The target is antibiotic biosynthesis monooxygenase from an Actinomycetes bacterium.

Target sequence: MIVISGRMRFDPAHRDHALAEIAPVVAATATEEGNVHYRYYADLEDPNVLLLFEEWRDDEALQAHFAQPYVLSFLEQLPTLGMVEASVHRYDVSTKSLMG

Starting antibody Fv, numbered sequentially along each chain: VH: QVQLQQSGPGLVKPSGTLSLTCAVSGASVNPFQYWSWVRQSPGRGLEWIGGIGYYGMTHYSPSLKSRVTMSVDQPKNQFSLHLTSVTAADTAVYYCARLGISSGYWGQGTLVTVSS VL: DIQLTQSPSSLSVSVGDRVTITCRASQAIGNNLAWYQQKPGKAPKLLLYAASTLQSGVPSRFSGSGSGTDFTLTISSLQPEDFATYYCQHFNLEVFFGGGTKVEIK

This is the structural model for those sequences.
Amino acid sequence: MIVISGRMRFDPAHRDHALAEIAPVVAATATEEGNVHYRYYADLEDPNVLLLFEEWRDDEALQAHFAQPYVLSFLEQLPTLGMVEASVHRYDVSTKSLMG
Amino acid sequence: QVQLQQSGPGLVKPSGTLSLTCAVSGASVNPFQYWSWVRQSPGRGLEWIGGIGYYGMTHYSPSLKSRVTMSVDQPKNQFSLHLTSVTAADTAVYYCARLGISSGYWGQGTLVTVSS
Amino acid sequence: DIQLTQSPSSLSVSVGDRVTITCRASQAIGNNLAWYQQKPGKAPKLLLYAASTLQSGVPSRFSGSGSGTDFTLTISSLQPEDFATYYCQHFNLEVFFGGGTKVEIK
């Protein structure tokens, strides 16, 4: 299993437009066979910070995600959506267990 | 405006390493964009070498992948190409580029000649 | 693994001519095809993407059509600045170029 953790800050003037462009990407990503989880979350203390949490079955599934035209189109658009900071981390996970 | 400025030596000896750097202005070299190298010679036209981006993943042309390394220097806002074990067949104009399905920003090109 | 086959490899034409260049993909690529113009000593310049979408600042005499495997670039009335080599390109993490079409003055 692969986990992707992303943190992005958006210019306040563009935030609502960015959310509108994010929504269809989330919906389309949820239909991908190898996707386990894909959601954006707003930071509780700063609504201009979005957190992206992704779970993918394996590396093949993640590679197939980046082969999707709607994904490539969205990533290319991000600079025009007011994204001013971004960091992304990949975790290769051996075990996922429910704790609650 | 995104601008790409290339630097590096234009002459490399056979069996040596070709090394080029692309300095980016007007945008940051970030993990959400795709930073590429392309070369062009009279016998082969435009040939994609490789790219780095989309969460820092690397993709190399299958024919070159055993000899190619690409890297990003985030503090300097630059990305680089290294091609090892060069021969005369690697003589070409080399371009850095930010590529995508709906964009293409290219450097000025660097002629690299492989000669003894 | 995708091959892009352009035809013709060269054209000898006059100012004002209608120019048609074709690109065929070895497998279906939807509308994910771009067209580039390259003049001698210069980097390629993006003209169209998504088969038919004009890049900002590109003259309306350039148009594109097609989907799947067969694509066409058209210049409705060639201008002196349009003498160049034209490339089709497919981008899907890997990057594929056609062999190019040189448009020369007759």

Nothing here was measured, and every structure and outcome is a computed prediction.

## Mutant 1: heavy H59Y + light N92T

Heavy His59 (CDR-H2) only grazed target Gln63, and light Asn92 (CDR-L3) packed on target Ala67. The mutant was predicted to bind better than the start and became the incumbent. Tyr59 packed against Gln63 and hydrogen-bonded to it, while Thr92 just brushed target Leu72. Tyrosine's longer reach probably helped, though neither mutation was tested alone.

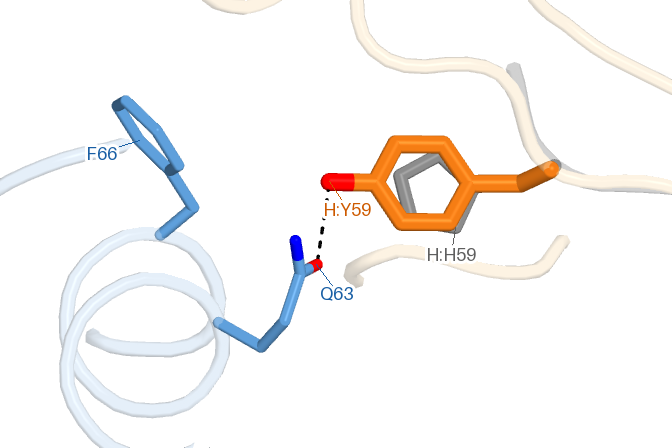
Heavy H59Y with target Gln63 and Phe66, showing the old side chain in gray, the new in orange and target residues in blue. Dashes in these pictures mark polar contacts in a single prediction; the text counts only contacts that most of the models share.

## Mutant 2: heavy Y55R + heavy Y59L + light F91D

Heavy Tyr55 (CDR-H2) lay against target Ile4, Glu54, Phe66 and Val88 and hydrogen-bonded to Glu54. Heavy Tyr59 held target Gln63, and light Phe91 (CDR-L3) touched target Leu72. The predicted effect was strongly negative, and no reliable binding mode emerged. Putting charges against largely hydrophobic surface may have been costly, and leucine could not have kept the Gln63 bond.

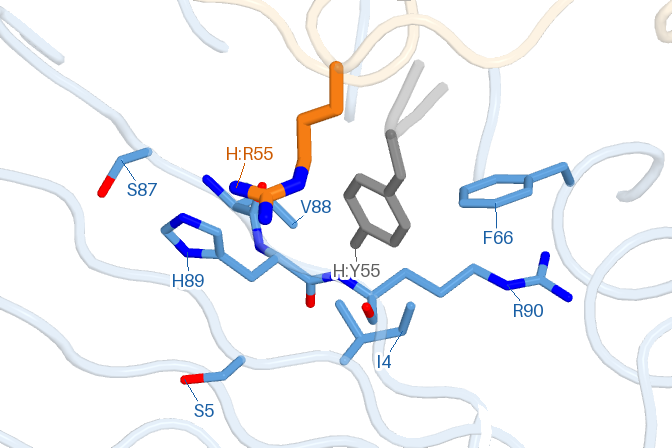
Heavy Y55R laid onto the earlier design's pose, with target Ile4, Phe66, Val88 and Arg90.

## Mutant 3: heavy Y55H + heavy M57I

Heavy Tyr55 still bridged target Ile4, Glu54, Phe66 and Val88, and nearby heavy Met57 rested on target Gln63 and Phe66. This pair was computed to be unfavorable. His55 kept only Phe66 and Val88, and Ile57 only Phe66. The shorter side chains likely covered less of the target.

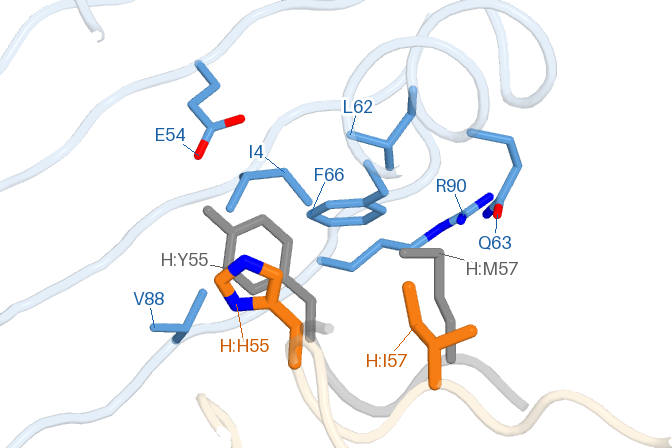
Heavy Y55H + M57I with target Ile4, Glu54, Gln63, Phe66 and Val88.

## Mutant 4: heavy Y59R + I101E + S102N

Heavy Tyr59 bonded to target Gln63. In CDR-H3, Ile101 packed on target Pro69 and Leu72, and its backbone joined Ser102 in hydrogen-bonding to target Glu76. By the model, the mutant was far less likely to bind, and it could not be placed with confidence. Glu101 would have brought a negative charge close to both Glu76 and nonpolar surface, one plausible cause.

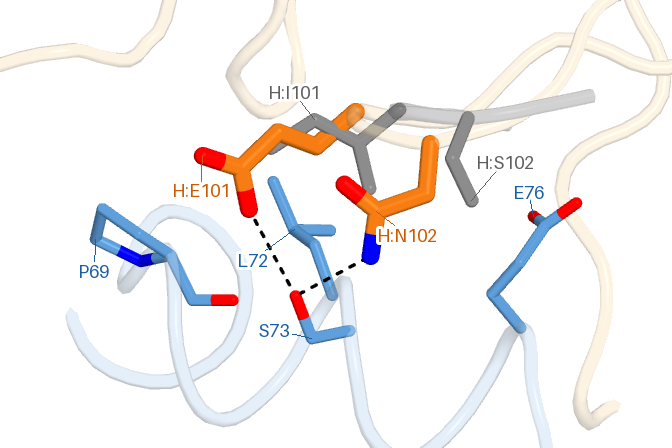
Heavy I101E + S102N with target Pro69, Leu72, Ser73 and Glu76.

## Mutant 5: heavy I101S + light L93R

Heavy Ile101 covered target Pro69 and Leu72, while light Leu93 (CDR-L3) sat against target Gln63, Phe66 and Ala67. Predicted binding was much worse, again without a trustworthy pose. Both mutations replaced a greasy side chain with a polar one, which probably undermined packing on the target's helical surface.

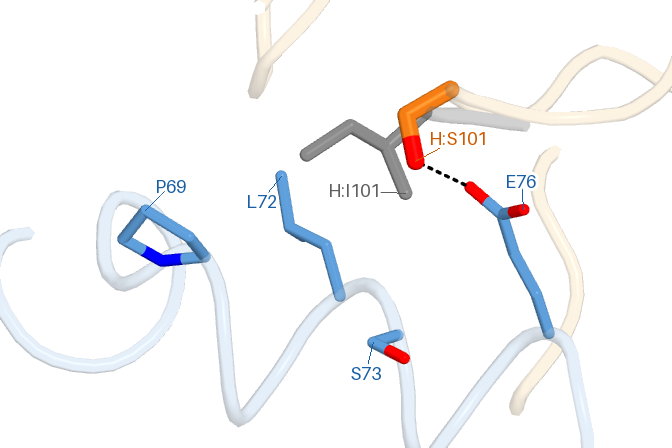
Heavy I101S with target Pro69, Leu72, Ser73 and Glu76.

## Mutant 6: heavy F32W + Y55W

Heavy Phe32 (CDR-H1) nestled among target Met8, Leu75, Leu78, Met83, Ala86 and Val88. Heavy Tyr55 touched target Ile4, Phe66 and Val88 and bonded to Glu54. The predicted effect was positive, making this the incumbent.

Trp32 packed on Leu75, Leu78 and Met83 and hydrogen-bonded to the Leu75 backbone, while heavy Gln33 lost its own bond to that backbone. Trp55 lay on Phe66, Leu75 and Val88, so the Glu54 bond proved dispensable. Broad indole rings seem to suit this hydrophobic patch, and the indole NH also offers a donor that phenylalanine lacks.

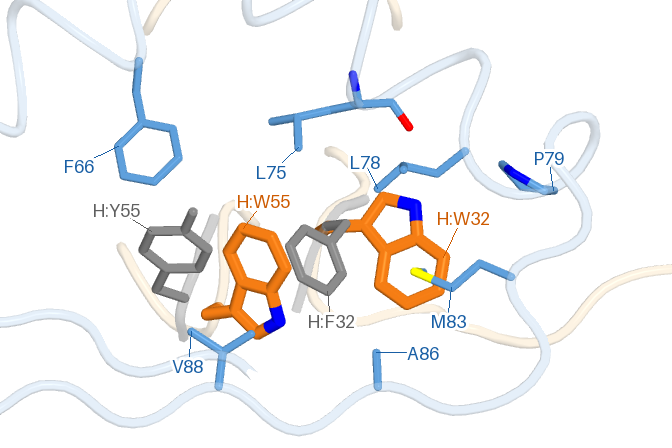
Heavy F32W + Y55W with target Phe66, Leu75, Leu78, Met83 and Val88.

## Mutant 7: heavy W32M + I101Y

Heavy Trp32 bonded to the target Leu75 backbone and packed around it, and heavy Ile101 now touched target Pro69, Leu72 and Ser73. The combination was computed to be highly unfavorable. Met32 retained target Leu78 and Met83 but let go of Leu75, and Tyr101 kept Pro69 and Leu72. Heavy Tyr54 also slipped off Leu72, and heavy Trp55 off target Phe66. Removing the indole may have loosened these neighbors too.

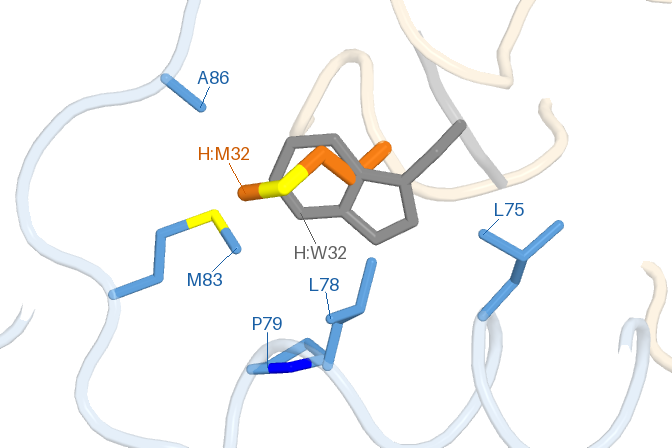
Heavy W32M with target Leu75, Leu78, Pro79 and Met83.

## Mutant 8: heavy P31F + I101Y

Heavy Pro31 (CDR-H1) had no lasting target contact, whereas Ile101 rested on target Pro69, Leu72 and Ser73. The mutant was predicted to bind worse. Phe31 found no steady partner either. Tyr101 gave up Ser73 and made a backbone bond to target Glu76, and heavy Trp32 shifted its packing from target Leu75 to Ala86. Replacing the rigid proline may have disturbed CDR-H1.

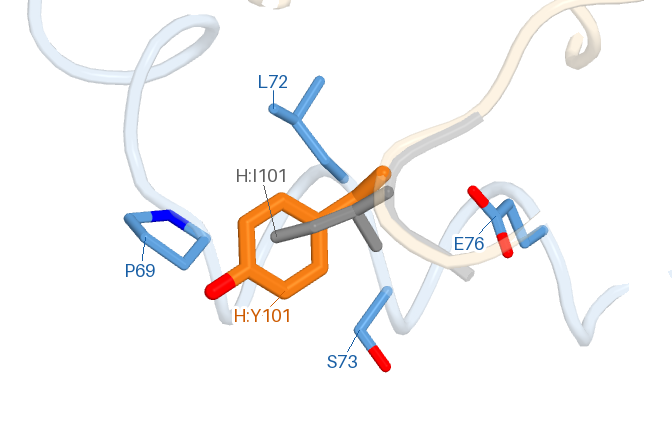
Heavy I101Y with target Pro69, Leu72, Ser73 and Glu76.

## Mutant 9: heavy I101Y + light N31D

Heavy Ile101 spanned target Pro69, Leu72 and Ser73, and light Asn31 (CDR-L1) made no consistent contact. The predicted effect was negative. Asp31 stayed clear of the target, while Tyr101 again lost Ser73 and bonded to target Glu76 through its backbone. Such small contact changes do not clearly explain the result.

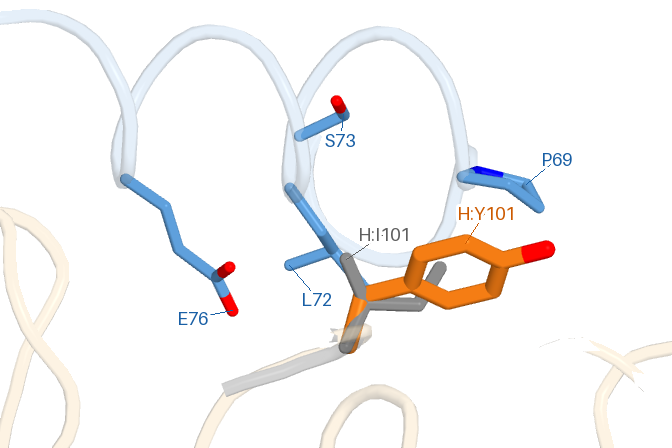
Heavy I101Y beside target Pro69, Leu72, Ser73 and Glu76.

## Mutant 10: heavy G100A + I101Y + G104S

Within CDR-H3, Gly100 skimmed target Glu76, Ile101 packed on target Pro69, Leu72 and Ser73, and Gly104 had no stable contact. The model rated this mutant more likely to bind, and it took over as the incumbent.

Ala100 packed on Glu76, Tyr101 kept all of isoleucine's partners, and Ser104 remained out of contact. Tyr101 had already appeared in three losing mutants, so its setting probably mattered. Replacing the flexible glycines may have steadied the loop in a shape that accommodates the ring.

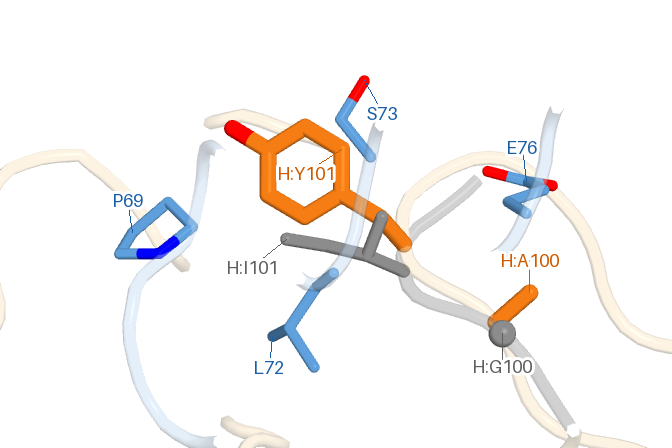
Heavy I101Y + G100A with target Pro69, Leu72, Ser73 and Glu76.

## Mutant 11: heavy Y59W + A100L + Y101F

Heavy Tyr59 held target Gln63, Ala100 touched target Glu76, and Tyr101 covered target Pro69, Leu72 and Ser73. The mutant was predicted to bind far worse. Trp59 kept the Gln63 bond and added target Phe66, Leu100 still met Glu76, and Phe101 traded Ser73 for a backbone bond to Glu76. Farther away, heavy Trp32 lost target Leu75 and Pro79. The added bulk may have pushed the antibody out of register.

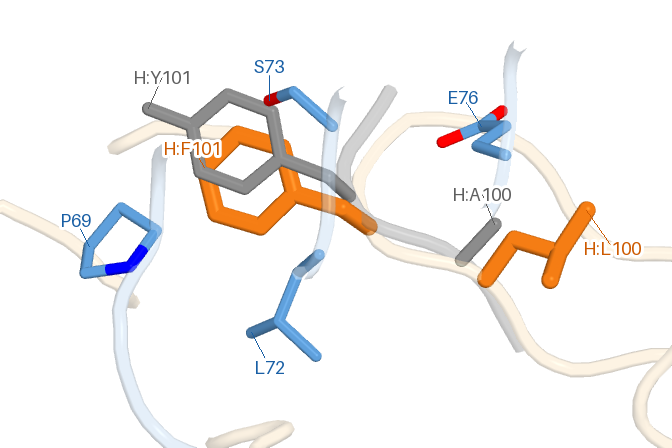
Heavy Y101F + A100L with target Pro69, Leu72, Ser73 and Glu76.

## Mutant 12: heavy M57K + S102G

Heavy Met57 by now only brushed target Asp59, Gln63 and Arg90. Heavy Ser102 bonded to target Glu76 through both backbone and side chain. The predicted effect was sharply negative, leaving no dependable pose. Glycine removed a hydroxyl suited to the carboxylate and may have slackened the loop, although lysine near Arg90 could also have contributed.

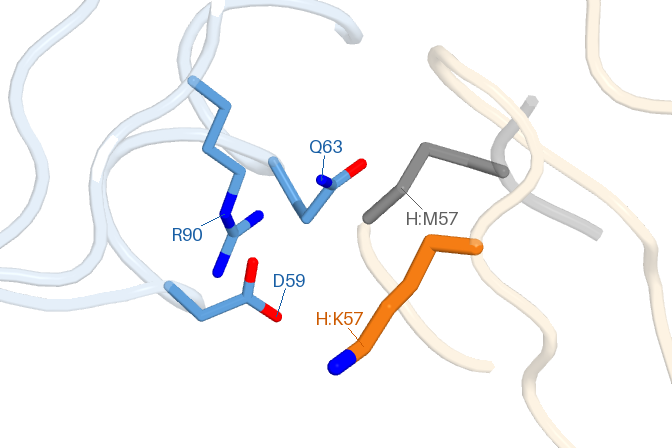
Heavy M57K with target Asp59, Gln63 and Arg90.

## Mutant 13: heavy W32L + Y59N

Heavy Trp32 bonded to the target Leu75 backbone and packed on target Leu75, Leu78, Pro79 and Met83, while heavy Tyr59 engaged target Gln63. By the model, binding became much less likely. Leu32 lost Leu75, Asn59 had no steady contact, and heavy Tyr54 and Trp55 both left target Phe66. Leucine's side chain cannot donate a hydrogen bond, and asparagine was probably too short.

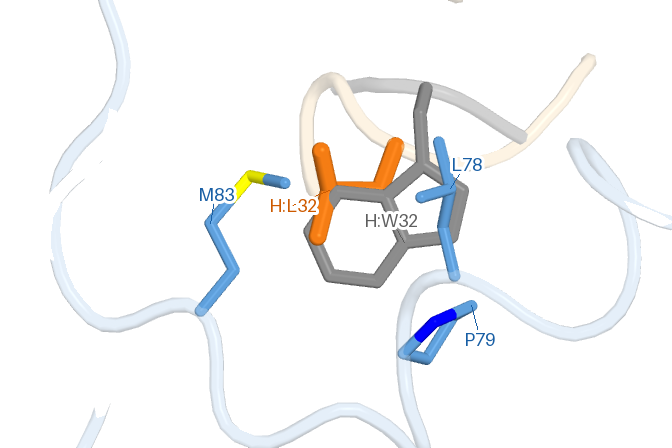
Heavy W32L with target Leu78, Pro79 and Met83, the old binder laid onto the new pose.

## Mutant 14: heavy W32F + W55Y + Y59H

These mutations restored starting residues where heavy Trp32 held target Leu75 and its surroundings, Trp55 covered target Phe66 and Leu75, and Tyr59 bonded to target Gln63. The reversion was computed to be very unfavorable. Phe32 reached target Ala86 and Val88, and Tyr55 regained its bond to target Glu54, but neither packed on Leu75, and His59 lost Gln63. Holding Leu75 and Gln63 appears to be worth more than the recovered contacts.

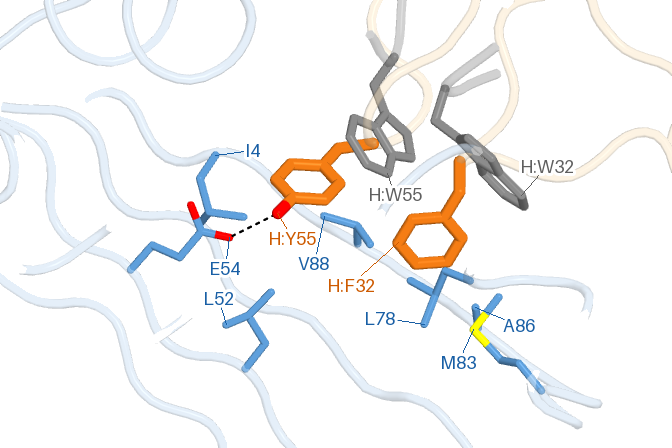
Heavy W32F + W55Y with target Ile4, Glu54, Leu78, Met83, Ala86 and Val88.

## Mutant 15: heavy Y101F + heavy S102R + light N32Q

Heavy Tyr101 lay on target Pro69, Leu72 and Ser73, heavy Ser102 bonded to target Glu76, and light Asn32 (CDR-L1) lightly touched Pro69 and Leu72. Predicted binding fell steeply. Phe101 kept its packing, and light Gln32 settled on Pro69. Arg102 bonded to Ser73 but hydrogen-bonded to Glu76 only through its backbone, despite their opposite charges. Heavy Trp32 also lost its bond to target Leu75, and the new contacts apparently did not compensate.

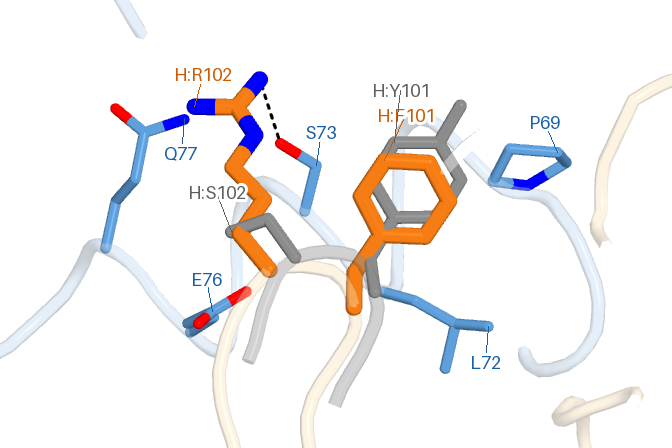
Heavy Y101F + S102R with target Pro69, Leu72, Ser73 and Glu76.

## Mutant 16: heavy W32I + Y54V + Y59D

Heavy Trp32 gripped target Leu75, heavy Tyr54 (CDR-H2) spanned target Phe66, Leu72 and Leu75, and heavy Tyr59 bonded to target Gln63. The mutant was predicted to bind much worse. Ile32 lost Leu75, Val54 kept only Phe66, and Asp59 made no lasting contact. The smaller side chains probably could not fill the space the rings had occupied.

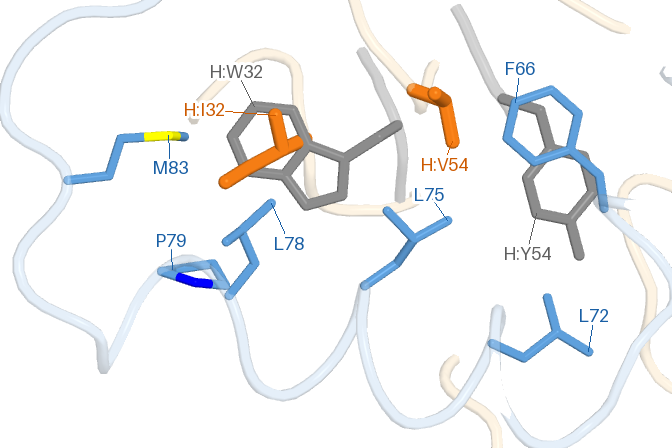
Heavy W32I + Y54V with target Phe66, Leu72, Leu75, Leu78, Pro79 and Met83.

## What the predictions favor

Mutant 10 was the best overall, with a confidently modelled interface and far better predicted binding than the start. It carried heavy F32W + Y55W + H59Y + G100A + I101Y + G104S and light N92T.

Final sequence: VH: QVQLQQSGPGLVKPSGTLSLTCAVSGASVNPWQYWSWVRQSPGRGLEWIGGIGYWGMTYYSPSLKSRVTMSVDQPKNQFSLHLTSVTAADTAVYYCARLAYSSSYWGQGTLVTVSS VL: DIQLTQSPSSLSVSVGDRVTITCRASQAIGNNLAWYQQKPGKAPKLLLYAASTLQSGVPSRFSGSGSGTDFTLTISSLQPEDFATYYCQHFTLEVFFGGGTKVEIK

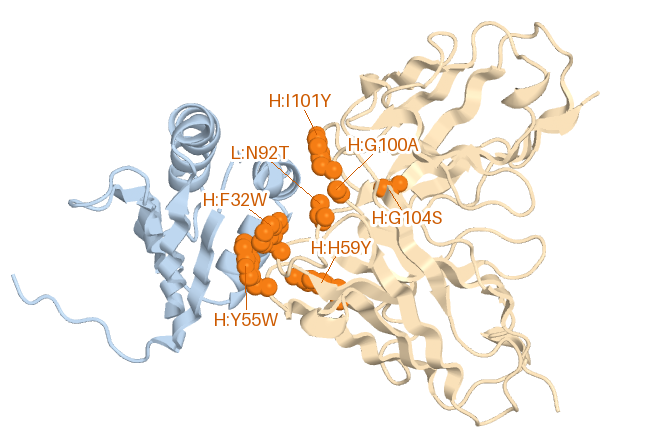
The final complex, with the target in pale blue, the binder in pale orange and side chains that differ from the start as orange spheres.

The predictions favored large aromatics over the target's hydrophobic helical surface. Heavy Trp32 bonded to the target Leu75 backbone and packed toward Leu78, Pro79 and Met83, while heavy Tyr54 and Trp55 covered target Phe66 and Leu75. Heavy Tyr59 supplied a long hydrogen-bonding side chain for target Gln63, with hydrophobic light Leu93 alongside and light Thr92 on target Ala67 and Leu72.

In CDR-H3, they favored a small Ala100 and the hydroxyls and backbone of Ser102 and Ser103 around target Glu76. Position 101 suited a large side chain that could pack on target Pro69 and Leu72, though tyrosine won only together with Ala100 and Ser104.

They argued against charges on the hydrophobic patches, smaller residues at heavy 32, 54, 55 or 59, replacing heavy Ser102, and extra bulk that came at the expense of the hold on target Leu75. Every mutation came with others, so these preferences are inferred from combinations.